# Editing a nanobody against TusB

A phenylalanine on a beta strand stands out at this site on TusB, a protein from Vibrionaceae. Around it, helices and loops present a mix of aliphatic, polar and acidic side chains.

Target sequence: MLHIVKSLNKLDLALQYRLNGDDILLVESATYAGNPKYYRHALLKRVLDNVFLLEEDVIARGILNLISDHISLISFDDFVELTAKHAQSISW

Starting nanobody (VHH): EVQLVESGGGLVQAGGSLGLSCSASGLTIPFRLMGWYRQAPGKQREFVARISLFGSTDYADTVKGRFTISRDNAKNTVYLQMNSLKPEDTAVYYCSSSRSVYSEYWGQGTLVTVSS

Computed backbone of the complex, before any changes:
Amino acid sequence: MLHIVKSLNKLDLALQYRLNGDDILLVESATYAGNPKYYRHALLKRVLDNVFLLEEDVIARGILNLISDHISLISFDDFVELTAKHAQSISW
Amino acid sequence: EVQLVESGGGLVQAGGSLGLSCSASGLTIPFRLMGWYRQAPGKQREFVARISLFGSTDYADTVKGRFTISRDNAKNTVYLQMNSLKPEDTAVYYCSSSRSVYSEYWGQGTLVTVSS
């Protein structure tokens, strides 16, 4: 399953519902979770291989220079491919 | 410091096969996009193949059906399997990788010579 997280306040709940093999895509304001100074950033550390940030949203919000080097950025074209990888997606 | 190192180049007879690899160091996450370009003597560098983080591939028309790109994200390594090689495939093959739209890295190149 793909979890599309649109806001920071839903990240913790999305992580609680995540099953092994699920991917998490952070979009819109939730992209700020990629900043190590975000106080709940540590929640991502155990799932880093499955967490992605939409690069277009990171750039549009001017936070590219704040994003951890340990988190993968993906384009919108990659997002299309990621949704095709999973049978279902859920938005948070 | 990010470094890309190509290997596997050499001399091969027309119709033969050769496998190239490119290993990345100095980065803790997989590259978003990895690929291969080539440059023959006196020619412009041209696109050969690329592979996305999720495995989607794209090939130059001149190599479709003969070359296969693959990647191992755990090793941050990209491979190019070249089959049915032709003398016109003779070139220096360069590995390329990008982490974002603003960061692109290149290897030093590996020479492939296809003799008739």
């Amino acid at each position: 399953m793909l979890h599309i997280v649109k806001s920071l306040n839903k990240l913790d709940l999305a992580l609680q519902y995540r099953l092994n093999g699920d991917d998490i895509l952070l979009v819109e304001s939730a992209t700020y979770a990629g900043n190590p100074k975000y106080y709940r950033h540590a929640l991502l550390k155990r799932v880093l291989d499955n967490v992605f940030l939409l690069e277009e949203d990171v750039i549009a919000r001017g936070i590219l220079n704040l994003i951890s080097d340990h988190i993968s950025l993906i384009s919108f074209d990659d997002f299309v491919e990621l949704t095709a990888k999973h049978a279902q997606s859920i938005s948070w | 410091e990010v470094q890309l190192v190509e290997s596997g180049g050499g001399l091969v007879q027309a119709g033969g096969s050769l496998g190239l690899s490119c290993s990345a160091s100095g980065l803790t996450i997989p590259f978003r996009l990895m690929g291969w370009y080539r440059q023959a003597p006196g020619k412009q560098r041209e696109f050969v193949a690329r592979i996305s983080l999720f495995g989607s591939t794209d090939y130059a028309d001149t190599v479709k059906g003969r070359f296969t790109i693959s990647r191992d994200n755990a090793k941050n390594t990209v491979y190019l399997q070249m089959n049915s090689l032709k003398p016109e495939d003779t070139a220096v093959y360069y590995c390329s990788s990008s982490r974002s739209v603003y960061s692109e890295y290149w290897g030093q190149g590996t020479l492939v010579t296809v003799s008739s």

All structures and changes in binding described here come from computation, and none has been measured. Residues are numbered sequentially along each chain, without an antibody numbering scheme. Edits always refer to the nanobody, whose binding loops are CDR1, CDR2 and CDR3.

## 1. I29M and R99V

What happens with I29M in CDR1 and R99V in CDR3?

The pair is predicted to be harmful relative to the starting design. Ile29 originally rests against the target's Asp69 and His70, while Arg99 forms a salt bridge with that same aspartate. The variant has no reliable bound structure. Valine cannot replace the charge pair, though either edit could be responsible.

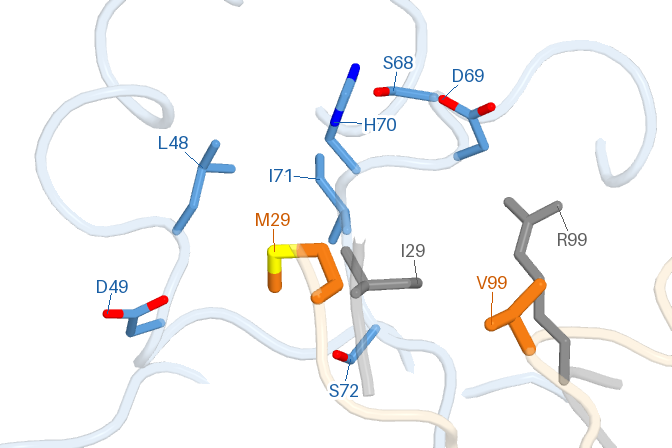
I29M and R99V near target Asp69 and His70, with old side chains gray, new ones orange and target residues blue. In every panel, a dashed line is a polar contact in that particular model; some don't hold up in repeat predictions, and the text doesn't count them.

## 2. T28D, S56L and V101L

How does the design fare with T28D, S56L and V101L, one in each loop?

Together they are predicted to be harmful. The binder's Thr28 hydrogen-bonds to target His70, while its Ser56 and Val101 make backbone hydrogen bonds to target Glu81 and Glu55, respectively. The new contacts are uncertain. Leucines might crowd these close approaches, or the aspartate might be repelled by an acidic surface.

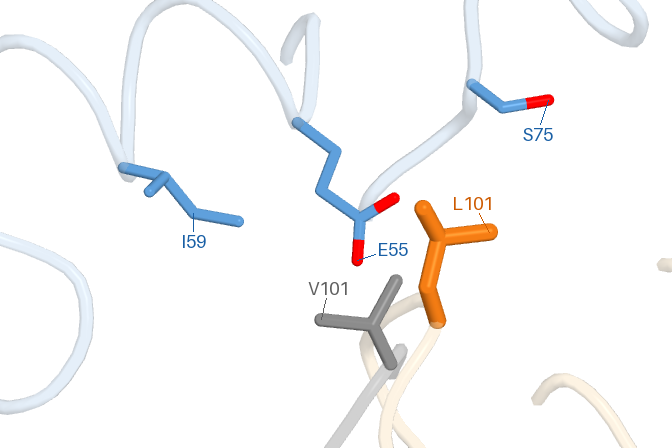
V101L beside target Glu55, Ile59 and Ser75.

## 3. S52G

What does S52G do in CDR2?

This edit is predicted to be harmful. The binder's Ser52 hydrogen-bonds to Glu81 on a target helix, and with glycine the nanobody cannot be placed confidently. Losing the hydroxyl is a likely cause, although glycine may also loosen the loop.

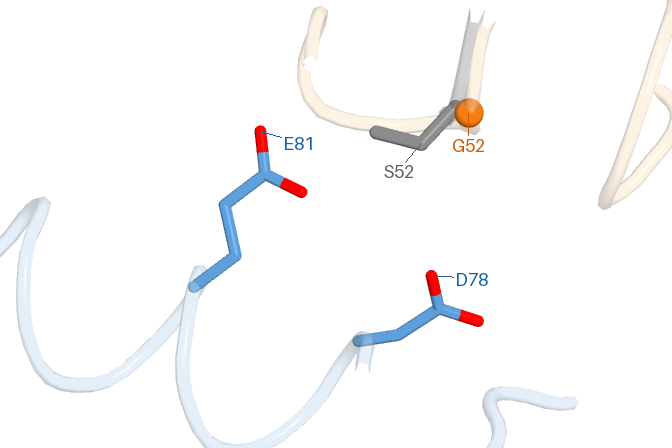
S52G near target Asp78 and Glu81.

## 4. P30D and R99I

What comes of pairing P30D in CDR1 with R99I in CDR3?

The prediction is that they are harmful. Pro30 only grazes target Ser72, whereas Arg99 pairs with target Asp69. No dependable arrangement emerges for the variant. Adding a negative charge while removing a positive one plausibly suits this acidic site poorly.

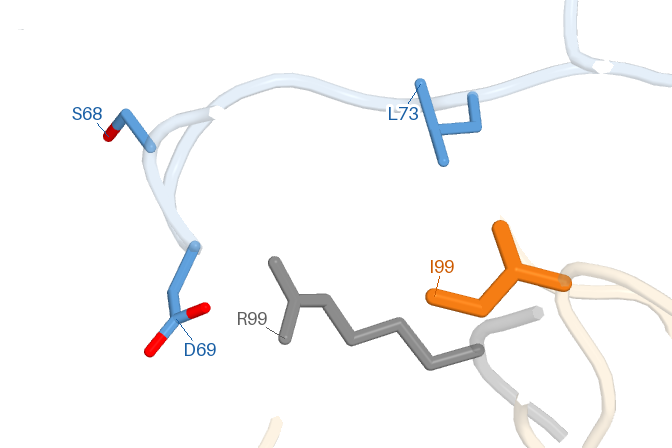
R99I beside target Ser68, Asp69 and Leu73.

## 5. L53F, S56F and Y102W

How do the aromatic edits L53F, S56F and Y102W affect binding?

As a group, they are predicted to be harmful. In CDR2, Leu53 lies against target Phe52 and Ser56 against target Glu81. In CDR3, Tyr102 covers the target's Ile59 and Leu64. The larger replacements may not fit, but their placement is too uncertain to single one out.

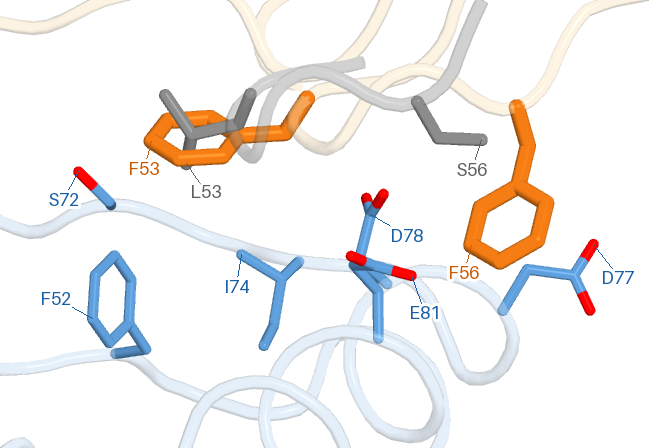
L53F and S56F with target Phe52, Ile74 and Glu81.

## 6. T28F

What is the effect of T28F in CDR1?

Phenylalanine here is predicted to be harmful. Thr28 both touches and hydrogen-bonds to target His70, and the variant yields no trustworthy complex. A large ring without a hydroxyl may be a poor substitute in this loop arrangement.

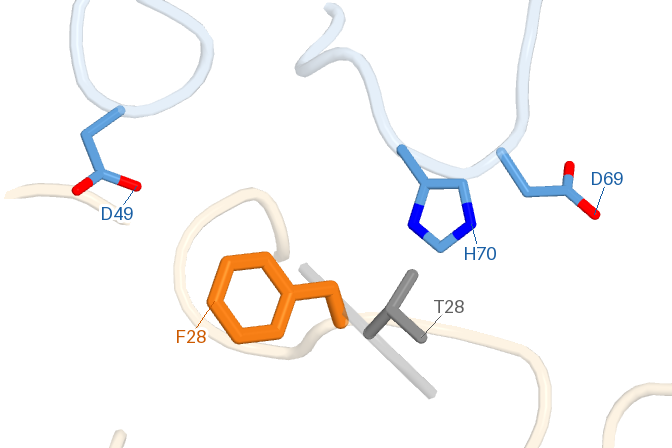
T28F near target Asp49, Asp69 and His70.

## 7. F54Y

Does F54Y, which adds a hydroxyl in CDR2, make a difference?

It is predicted to be harmful. The binder's Phe54 nestles among the target's Phe52, Ile74, Asp78, Glu81 and Leu82. Where tyrosine would settle is unclear, but its hydroxyl may lack room or a hydrogen-bond partner in this partly hydrophobic pocket.

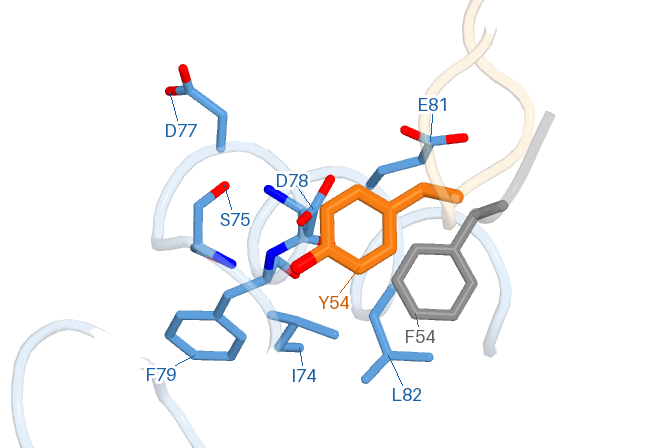
F54Y overlaid on the earlier design's pose, near target Ile74, Asp78, Glu81 and Leu82.

## 8. F54H, G55H and Y102I

What about F54H and G55H in CDR2, with Y102I in CDR3?

This combination is predicted to be harmful, and it leaves the binding geometry unresolved. It replaces the pocket-filling Phe54, enlarges a glycine that just brushes target Glu81, and removes the ring lying on target Ile59 and Leu64. Any of these could contribute.

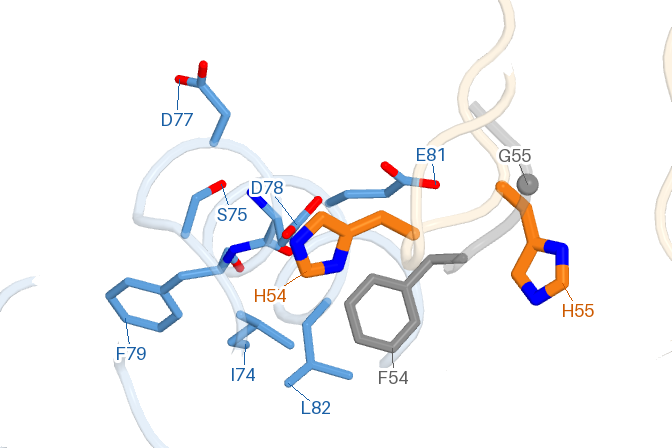
F54H and G55H overlaid on the earlier design's pose, near target Asp78, Glu81 and Leu82.

## 9. F54H

How does F54H behave by itself?

Alone, it is also predicted to be harmful. Histidine keeps a flat ring but is smaller and more polar, and no convincing complex results. As with tyrosine, polarity seems ill suited to the hydrophobic surface of target Phe52, Ile74 and Leu82.

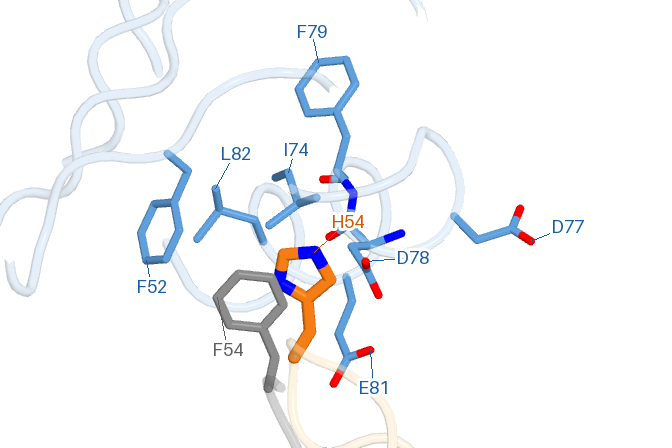
F54H overlaid on the earlier design's pose, among target Phe52, Ile74 and Leu82.

## 10. S52V and G55H

What follows from S52V and G55H, both in CDR2?

A harmful effect is predicted. Valine cannot reproduce serine's hydrogen bond to target Glu81, and histidine adds bulk where glycine scarcely reaches that glutamate. The new contacts cannot be assigned. The result fits a need for the serine hydroxyl, as S52G suggests, without isolating it.

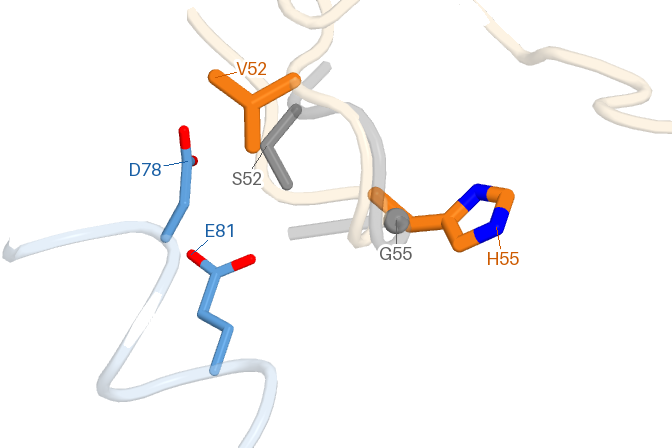
S52V and G55H beside target Asp78 and Glu81.

## 11. P30K, R32E and S52N

How do P30K and R32E in CDR1 combine with S52N in CDR2?

The three are predicted to be harmful, with no well-defined complex. Arg32 lies against target Ile74 and forms a salt bridge with target Asp78, so glutamate could turn attraction into repulsion. The other edits may disturb Ser52's bond to target Glu81 or Pro30's faint contact with target Ser72.

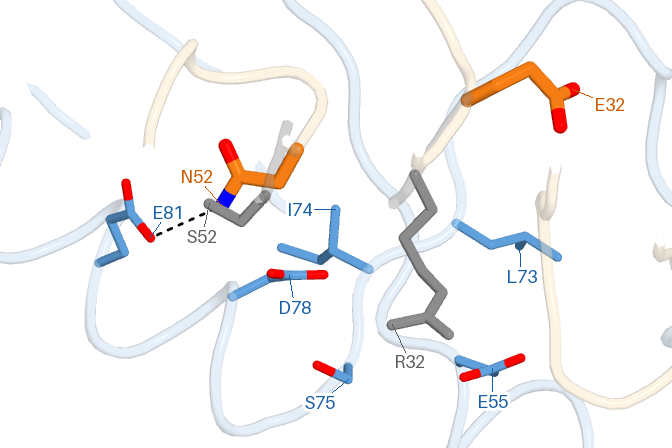
R32E and S52N near target Ile74, Asp78 and Glu81.

## 12. I29A and P30R

What do the neighbouring CDR1 edits I29A and P30R do?

They are predicted to be helpful, and this variant replaces the start as the best design so far. Where Ile29 simply rests on target Asp69 and His70, Ala29 makes a backbone-to-backbone hydrogen bond with Asp69 and touches His70 and Ile71. Arg30 reaches target Asp49 and makes a backbone hydrogen bond to target Ser72, which proline only grazes.

Elsewhere, the binder's Leu27 meets target Asp69, Arg32 gains a salt bridge with target Glu55, and Arg99 settles against target Leu73. A smaller residue at position 29 may let the backbone approach more closely, though the two edits are not tested separately.

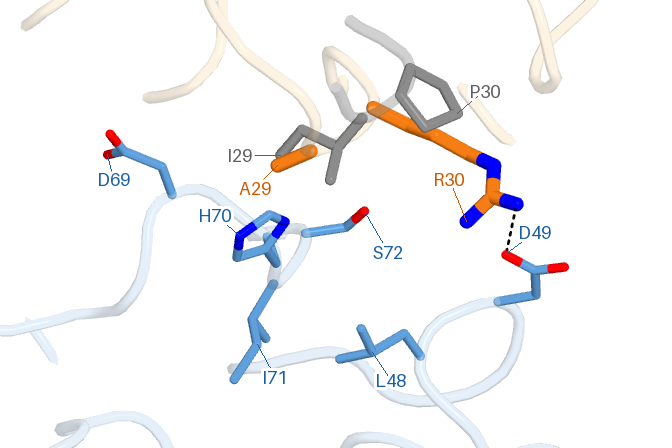
I29A and P30R with target Asp49, Asp69, His70, Ile71 and Ser72.

## 13. R30I, S56D and R99Y

How does this design respond to R30I, S56D and R99Y?

These edits, one per loop, are predicted to be very harmful. They remove the arginine touching target Asp49 and the one pairing with target Asp69. They also put a negative charge where Ser56 hydrogen-bonds to target Glu81. The variant cannot be positioned reliably, but all three edits plausibly worsen the charge match.

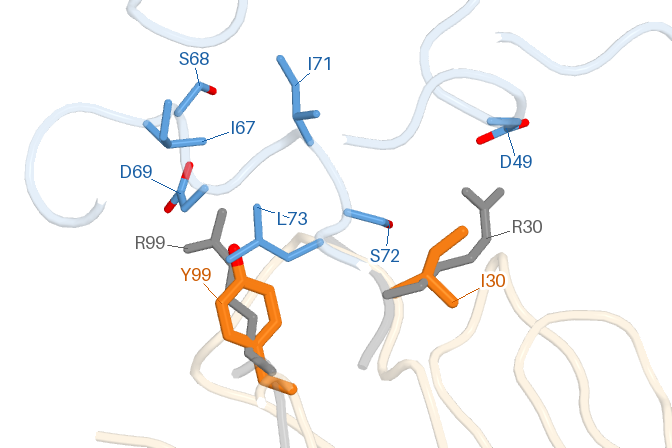
R99Y and R30I near target Asp49, Asp69, Ser72 and Leu73.

## 14. L53I

Does it matter if L53I moves a side-chain branch in CDR2?

The edit is predicted to be helpful and joins the best design so far. Leu53 touches target Phe52, while Ile53 keeps that contact and adds target Ile74. Branching nearer the backbone appears to fit this hydrophobic patch better at the same size.

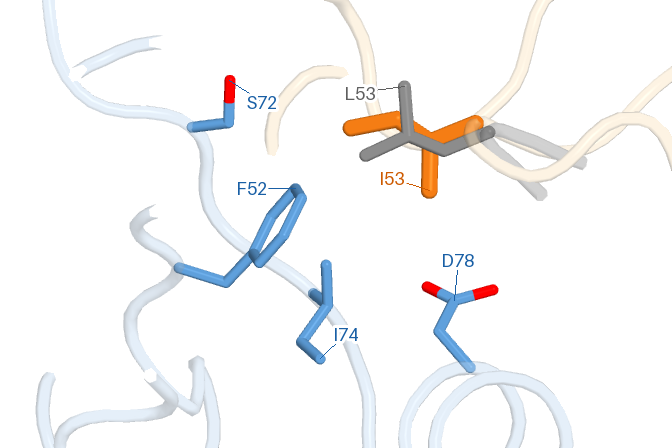
L53I beside target Phe52 and Ile74.

## 15. F54N

What happens when F54N puts an amide in CDR2?

It is predicted to be strongly harmful. Phe54 still occupies the pocket lined by target Phe52, Ile74 and Leu82, and with asparagine no credible bound arrangement appears. A short polar group probably cannot fill that space. Tyrosine, histidine and asparagine have now each fared worse as single edits.

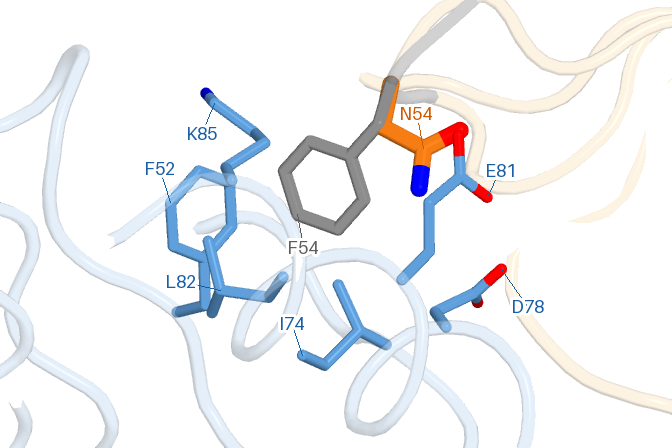
F54N overlaid on the earlier design's pose, among target Phe52, Ile74 and Leu82.

## 16. R99G

What does R99G in CDR3 do on its own?

Glycine is predicted to be very harmful here. Arg99 forms a salt bridge with target Asp69, hydrogen-bonds to the backbone of target Ser68 and Ile71, and lies against target Leu73. Gly99 merely brushes target Glu55.

The binder's Thr28 and Ala29 also lose their hydrogen bonds to the target's Asp69 backbone, and Arg32 loses contact with target Ser75. This suggests that Arg99 helps hold CDR1 against the target as well.

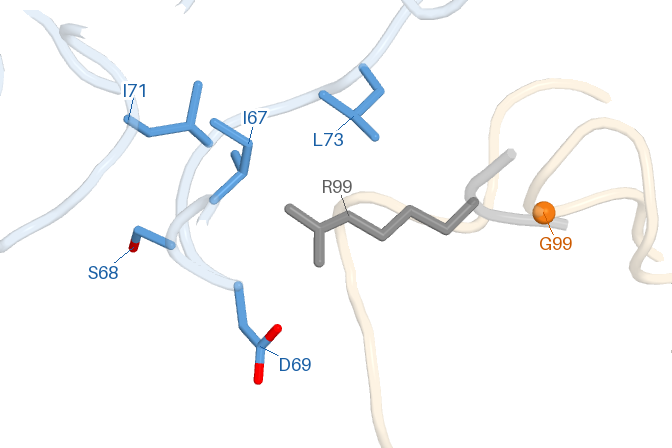
R99G near target Ser68, Asp69, Ile71 and Leu73.

## 17. G26Y, R30P and R32K

What is the result of G26Y, R30P and R32K, all in CDR1?

The set is predicted to be helpful, and all three enter the best design so far. Neither glycine nor tyrosine at position 26 makes a lasting target contact. The restored Pro30 keeps the backbone hydrogen bond to target Ser72 but gives up arginine's other contacts, including those with target Asp49 and Phe52. Lys32 retains the salt bridge to target Glu55 and contact with target Ile74, while losing the bridge to target Asp78.

Ala29 gains contact with target Ser72, and Val101 with target Glu55, but Thr28 lets go of target Asp69 and His70. These mixed changes do not clearly explain the improvement, and no single edit can take the credit.

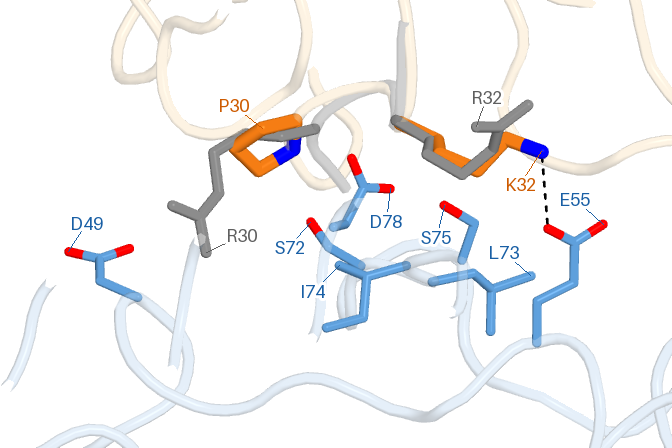
R32K and R30P with target Glu55, Ser72, Ile74 and Asp78.

## 18. S52F, F54Y and R99L

How do S52F and F54Y in CDR2 fare alongside R99L in CDR3?

The combination is predicted to be severely harmful, and its bound structure is uncertain. It removes the hydroxyl bonded to target Glu81, adds one in the pocket by target Leu82, and abolishes the charge pair with target Asp69. Single edits at each position are also unfavorable, so all three may contribute.

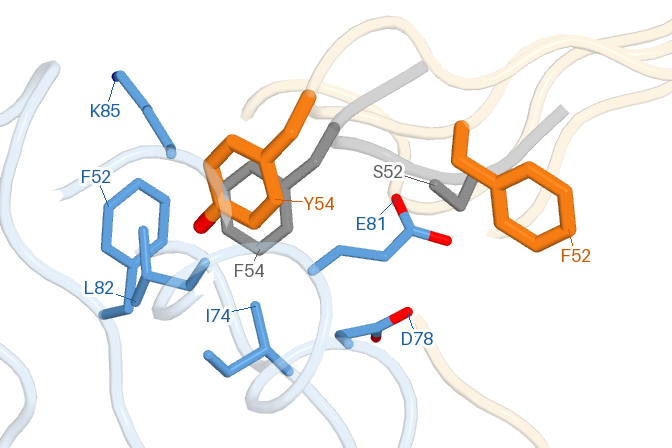
F54Y and S52F near target Phe52, Ile74, Glu81 and Leu82.

## Which design is best overall?

Variant 17 is the best, carrying G26Y, I29A, R32K and L53I, with position 30 back at proline. It is predicted to bind far better than the start, although confidence in its modelled interface is moderate.

Final sequence: EVQLVESGGGLVQAGGSLGLSCSASYLTAPFKLMGWYRQAPGKQREFVARISIFGSTDYADTVKGRFTISRDNAKNTVYLQMNSLKPEDTAVYYCSSSRSVYSEYWGQGTLVTVSS

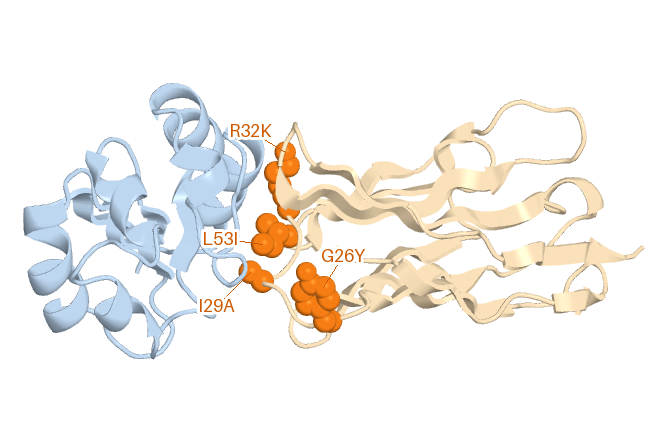
The final complex, with the target pale blue, the binder pale orange and side chains that differ from the start as orange spheres.

## What does this target want from a binder?

The predictions favor a closely fitted hydrophobic pair in CDR2: Phe54 among the target's Phe52, Ile74 and Leu82, with Ile53 beside it. They also favor a small hydroxyl-bearing residue at binder position 52 to meet target Glu81. In CDR3, Arg99 supplies both a positive charge for target Asp69 and hydrogen bonds to the surrounding backbone. The binder's Ser56, Val101 and Tyr102 extend the interface, though none is tested alone.

CDR1 appears more adaptable. The favored combination has a small Ala29, backbone hydrogen bonds to target Asp69 and Ser72, and a positive Lys32 facing target Glu55, all inferred from grouped edits.

The predictions argue against polar replacements for Phe54, removing Arg99 or losing the Ser52 hydroxyl. More tentatively, they disfavor extra bulk at close contacts and added negative charge facing this acidic site.